# Side-chain substitutions in an antibody Fv designed against MutT

The target is the DNA mismatch repair protein MutT from Candidatus Woesearchaeota.

Target sequence: MKYDNPIPTVDLVIEYEDGIVIIERAGTPKGYALPGGHVDYGESTETAAIREAKEETNLDVSNLKLIGVFSDPLRDSRGHRMSIAYSAKGMGELKRGSDAKTVQVYSLDQIPKLAFDHDDILMRYKQNENH

Starting Fv: VH: QVQLQQSGPGLVKPSGTLSLTCAVSGASDNIVHLDSWVRQSPGRGLEWIGGIFKNGVTNYSPSLKSRVTMSVDQPKNQFSLHLTSVTAADTAVYYCARFTIDDAYWGQGTLVTVSS VL: DIQLTQSPSSLSVSVGDRVTITCRASQAILTKLAWYQQKPGKAPKLLLYAADILQSGVPSRFSGSGSGTDFTLTISSLQPEDFATYYCQHQSSLSFFGGGTKVEIK

All structures and binding outcomes here are computed predictions, not measurements.

## Step 1. H:His33Leu and L:Lys32Arg

H: and L: mark the binder's heavy and light chains, each numbered sequentially; unprefixed residues belong to the target. H:His33 grazes Leu74, while L:Lys32 forms salt bridges with Asp117 and Asp120. Changing them to leucine and arginine loosens the predicted grip.

The variant cannot be placed reliably on the target, so contacts offer no explanation. The starting design remains the baseline.

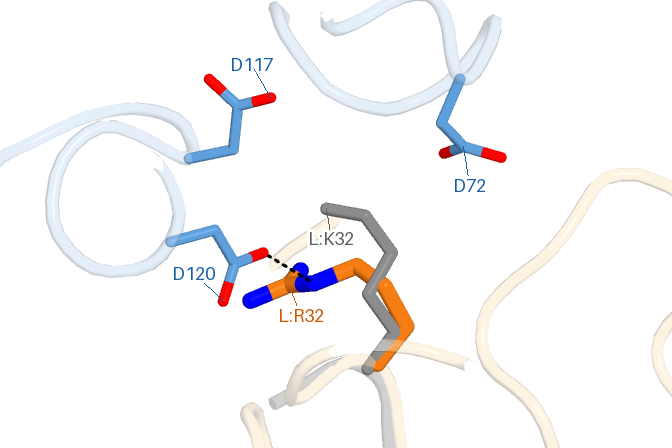
L:Lys32Arg near Asp72, Asp117 and Asp120, with the old side chain gray, the new one orange and target residues blue. In every panel, a dashed line is a polar contact in that particular model; the text goes by what most predictions agree on, which may be fewer bonds.

## Step 2. H:Ile101Lys and L:Ile53Thr

H:Ile101, in CDR-H3, rests against Arg75 and Phe116; L:Ile53, in CDR-L2, has no lasting target contact. Lysine and threonine here strengthen predicted binding, and both enter the baseline.

H:Lys101 keeps the same packing, probably through its long hydrocarbon stem, and L:Thr53 gains a hydrogen bond to Lys113. Either substitution could account for the gain.

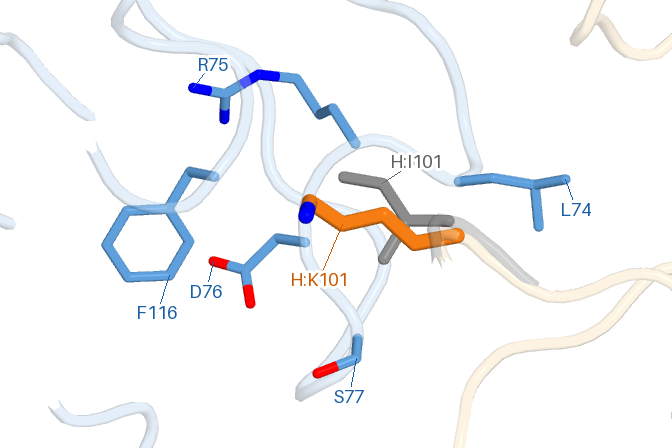
H:Ile101Lys beside Arg75 and Phe116.

## Step 3. L:Thr31Tyr

L:Thr31, in CDR-L1, hydrogen-bonds to Asp120 through both backbone and side chain. The binder bearing tyrosine is predicted to perform like the baseline, which stands.

The backbone bond survives, and the ring lies against Asp119, Asp120 and Met123. This packing may repay the lost side-chain bond.

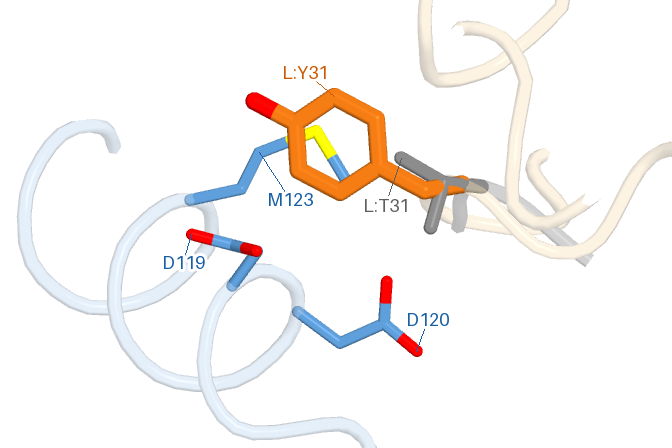
L:Thr31Tyr with Asp119, Asp120 and Met123.

## Step 4. H:Asn55Val and L:Ser92Asp

H:Asn55, in CDR-H2, hydrogen-bonds to Asp4, and L:Ser92, in CDR-L3, brushes Asp72. With valine and aspartate, the result is a looser predicted binder than the baseline.

H:Val55 touches Asp4 without bonding to it, and L:Asp92 finds no stable partner. The cost may come from the lost bond, from placing negative charge near Asp72, or from both.

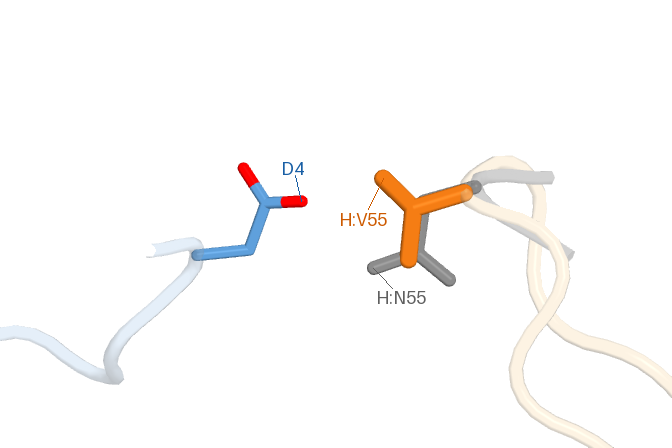
H:Asn55Val next to Asp4.

## Step 5. H:Ile31Thr and H:Lys101Ile

H:Ile31 only skims Ser77, while H:Lys101 contacts Arg75 and Phe116. Introducing threonine and restoring isoleucine weakens the modelled grip.

Both positions keep their contacts, which leaves the loss unexplained. Together with step 2, it hints that lysine is preferred at H:101, although neither comparison isolates it.

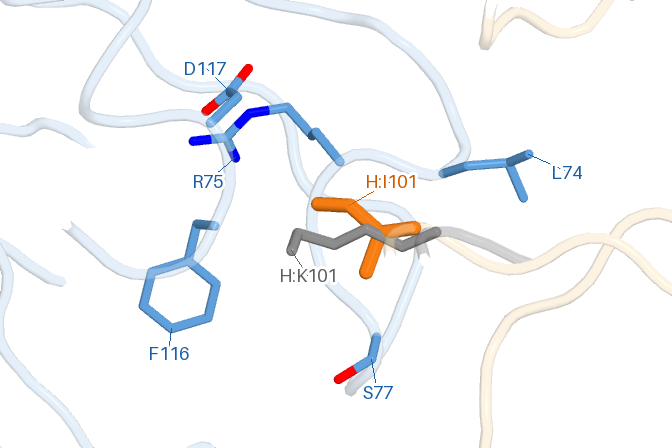
H:Lys101Ile with Arg75, Phe116 and Asp117.

## Step 6. H:Lys101Pro

The same lysine, lying against Arg75 and Phe116, is now replaced alone. Proline weakens predicted binding, so lysine stays.

H:Pro101 contacts Leu74 and Ser77 instead. Its short ring, which also constrains the backbone, probably cannot reach the former partners.

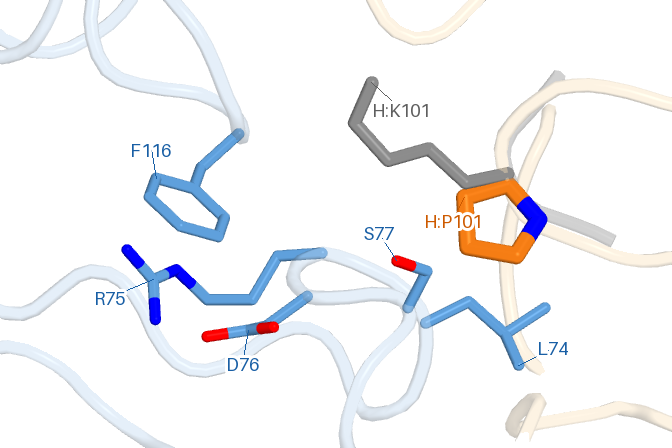
H:Lys101Pro among Leu74, Arg75, Ser77 and Phe116.

## Step 7. L:Asp52Asn

L:Asp52, in CDR-L2, forms a salt bridge with Lys113. The binder carrying neutral asparagine roughly matches the baseline in prediction and is not adopted.

L:Asn52 retains only a glancing contact with Lys113. The bridge apparently adds little, as is common when water competes for the charges.

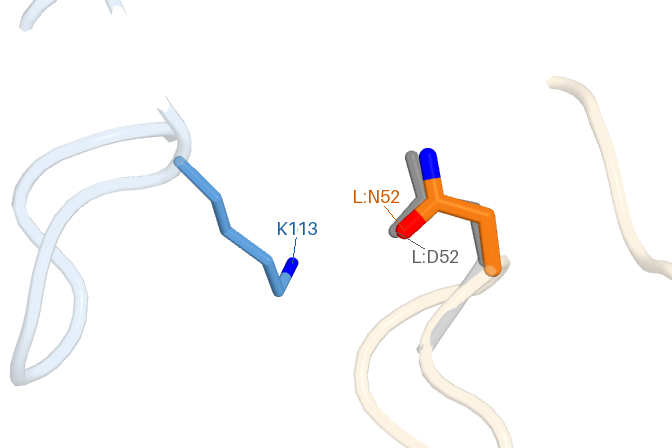
L:Asp52Asn beside Lys113.

## Step 8. H:Asn55Asp and L:Leu30Trp

H:Asn55 bonds to Asp4, and L:Leu30, in CDR-L1, nestles against Phe70, Asp120 and Met123. Aspartate and tryptophan give a far looser predicted binder than the baseline.

H:Asp55 puts a negative charge close to Asp4. L:Trp30 keeps Asp120 and Met123 but leaves Phe70 and reaches Arg124 and Gln127. Repulsion and an ill-fitting ring are both plausible causes.

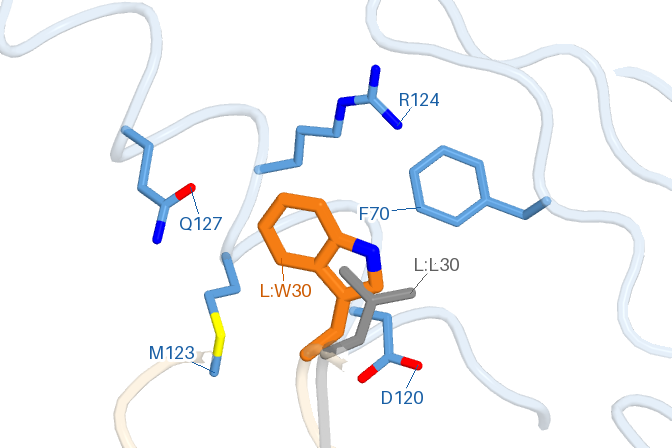
L:Leu30Trp with Phe70, Asp120, Met123, Arg124 and Gln127.

## Step 9. L:Thr31Val

Valine replaces the L:Thr31 hydroxyl, which bonds to Asp120, with a methyl group. The predicted grip is greatly loosened.

L:Val31 keeps the backbone bond and touches Met123, but its side chain no longer engages Asp120. Because the two residues have nearly the same shape, the missing hydroxyl is the likely cause.

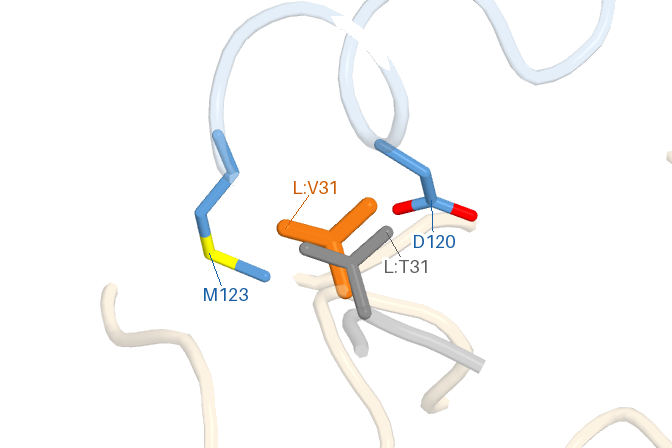
L:Thr31Val near Asp120 and Met123.

## Step 10. H:Leu34Val

In the baseline, H:Leu34 of CDR-H1 makes only light contact with Leu74. Shortening it to valine leaves predicted binding about as it is, and leucine is retained.

Valine touches Leu74 just as lightly, suggesting that little depends on this difference in length.

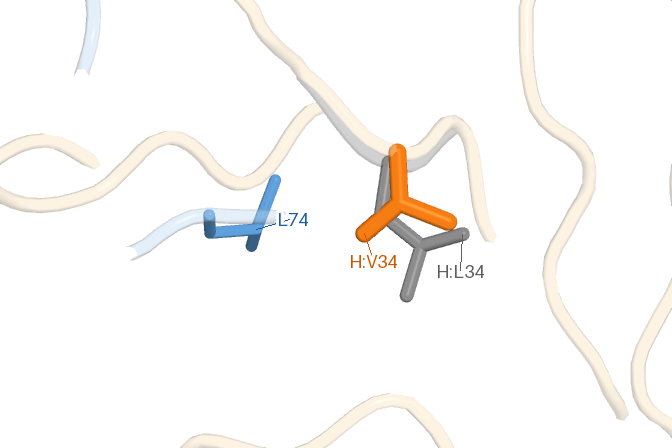
H:Leu34Val next to Leu74.

## Step 11. L:Leu30Asn and L:Gln91Tyr

L:Leu30 contacts Phe70, Asp120 and Met123, while L:Gln91, in CDR-L3, grazes Asp72. The binder bearing asparagine and tyrosine is expected to perform like the baseline, so neither is kept.

L:Asn30 gives up Phe70 and Met123 but hydrogen-bonds to Arg124. L:Tyr91 still only grazes Asp72, while L:Lys32 gains a salt bridge to that residue. The new polar contacts may offset the lost hydrophobic ones.

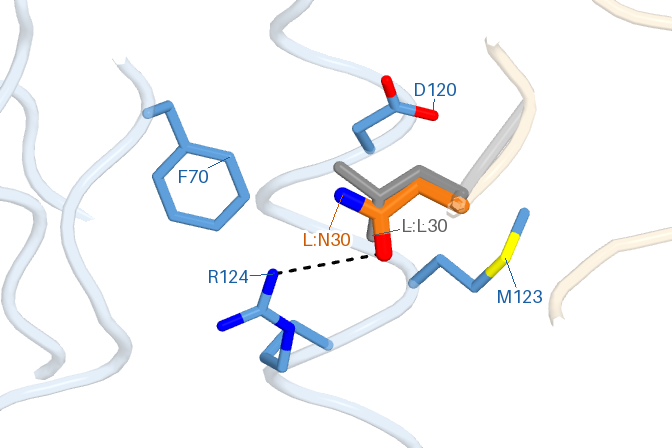
L:Leu30Asn with Phe70, Asp120, Met123 and Arg124.

## Step 12. L:Thr31Ala

Here alanine takes the place of the threonine bonded to Asp120. The resulting binder is computed to be looser than the baseline.

Only the backbone bond remains, again suggesting that the side chain needs to engage Asp120. The contacts do not show why alanine costs less than valine.

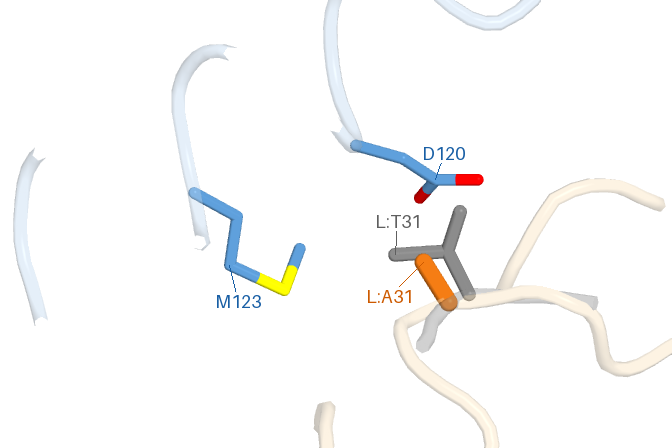
L:Thr31Ala beside Asp120 and Met123.

## Step 13. L:Thr31Arg and L:Gln91Tyr

Arginine replaces the same Asp120-bonded threonine, and tyrosine replaces L:Gln91 at the edge of Asp72. The predicted grip stays about the same, and the baseline is unchanged.

L:Arg31 forms a salt bridge with Asp120 and leans on Met123, but it approaches the positive Lys113. L:Lys32 also loses its bridge to Asp117, and L:Tyr91 remains marginal. Gains and losses plausibly cancel.

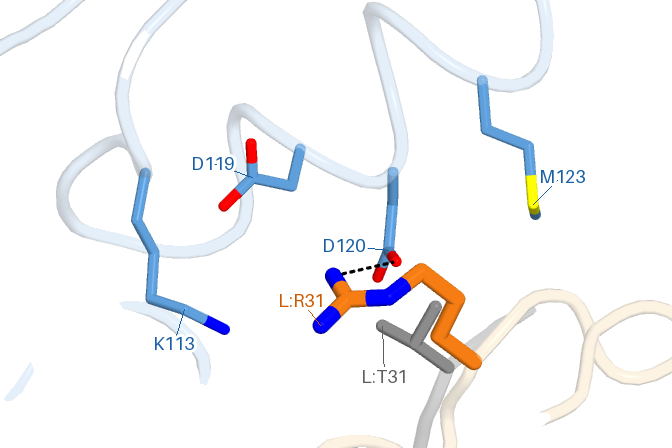
L:Thr31Arg among Lys113, Asp119, Asp120 and Met123.

## Step 14. L:Leu30Ile and L:Thr53Asp

L:Leu30 sits against Phe70, Asp120 and Met123, and L:Thr53 hydrogen-bonds to Lys113. Isoleucine and aspartate together weaken predicted binding.

L:Asp53 makes a salt bridge with Lys113, but L:Ile30 touches only Asp120. Unlike asparagine in step 11, isoleucine gains no bond in exchange for the lost packing. That may explain the decline, though placing another acid beside L:Asp52 could also contribute.

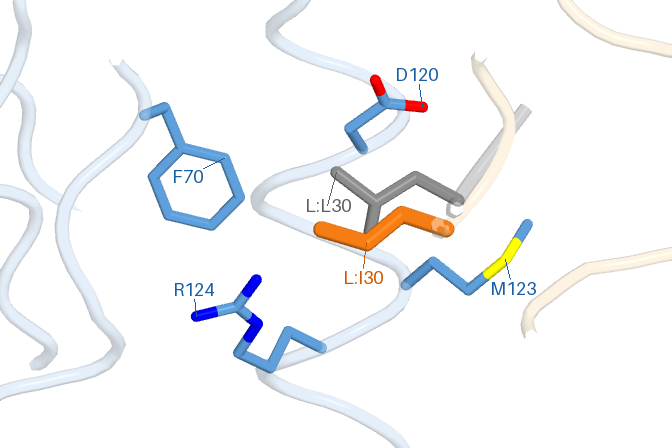
L:Leu30Ile near Phe70, Asp120 and Met123.

## Step 15. H:Val32Asn

H:Val32, in CDR-H1, lies against Leu74, Ser77 and Gly79 and shares a backbone hydrogen bond with Ser77. The binder bearing asparagine is predicted to outperform the baseline and replaces it.

H:Asn32 keeps the Ser77 bond and the packing against Ser77 and Gly79, and adds hydrogen bonds to the backbone of Pro73, Asp76 and Gly79. An amide both donates and accepts hydrogen bonds, so it probably satisfies loop groups that valine could only cover.

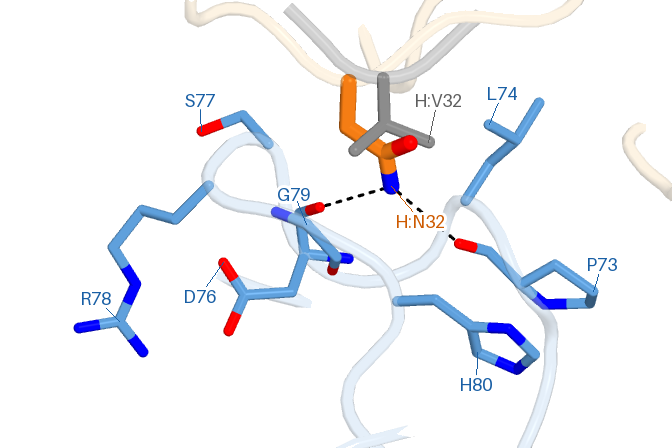
H:Val32Asn at the target loop from Pro73 to His80.

## Step 16. L:Ser92Met

Methionine is evaluated in place of L:Ser92, which scarcely reaches Asp72. The result is a tighter predicted binder and becomes the baseline.

L:Met92 packs against Asp72, and elsewhere H:Lys101 gains a hydrogen bond to the Phe116 backbone. The longer, uncharged side chain may fill spare room and help the Fv settle on the target.

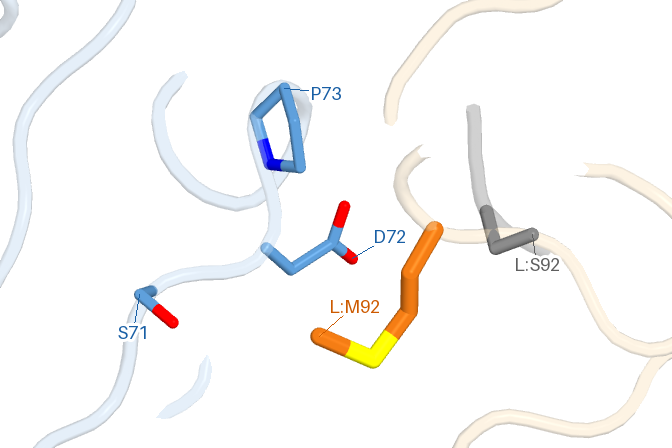
L:Ser92Met with Ser71, Asp72 and Pro73.

## The resulting design

The best design carries H:Val32Asn, H:Ile101Lys, L:Ile53Thr and L:Ser92Met. It is predicted to bind far better than the starting Fv, and its interface is modelled with confidence.

Final Fv: VH: QVQLQQSGPGLVKPSGTLSLTCAVSGASDNINHLDSWVRQSPGRGLEWIGGIFKNGVTNYSPSLKSRVTMSVDQPKNQFSLHLTSVTAADTAVYYCARFTKDDAYWGQGTLVTVSS VL: DIQLTQSPSSLSVSVGDRVTITCRASQAILTKLAWYQQKPGKAPKLLLYAADTLQSGVPSRFSGSGSGTDFTLTISSLQPEDFATYYCQHQMSLSFFGGGTKVEIK

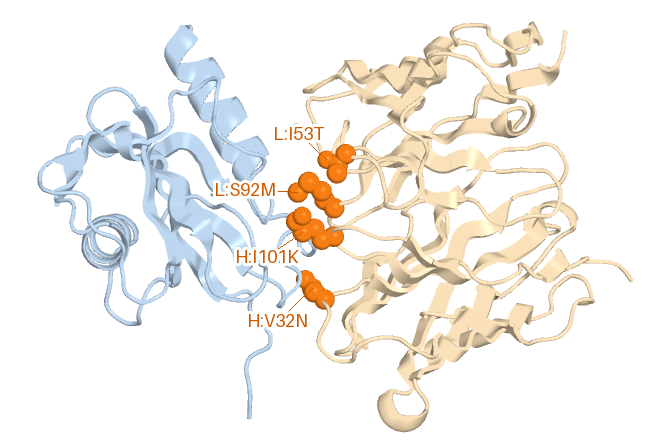
The final complex, with the target pale blue, the binder pale orange and the substituted side chains as orange spheres.

## What this target wants from a binder

Along the target's Asp72–Gly79 loop, the predictions favor an amide at H:32 to bond with the backbone and a long, uncharged side chain at L:92 to cover Asp72. Each is supported by a single substitution. They also favor lysine at H:101, reaching Arg75 and Phe116.

At the Asp120 helix, they favor an L:31 side chain that engages Asp120, with threonine sufficient and tyrosine comparable. Leucine at L:30 supplies packing against Phe70, and L:Lys32 bridges Asp72, Asp117 and Asp120. H:Asn55 and L:Thr53 add hydrogen bonds to Asp4 and Lys113. The evidence for these last four positions comes only from paired substitutions. H:34 and L:52 tolerate conservative changes.

The predictions disfavor valine or alanine at L:31 and proline at H:101. Less certainly, they argue against tryptophan or isoleucine at L:30, valine at H:55, and acids at H:55 or L:92, where the binder faces the target's own aspartates.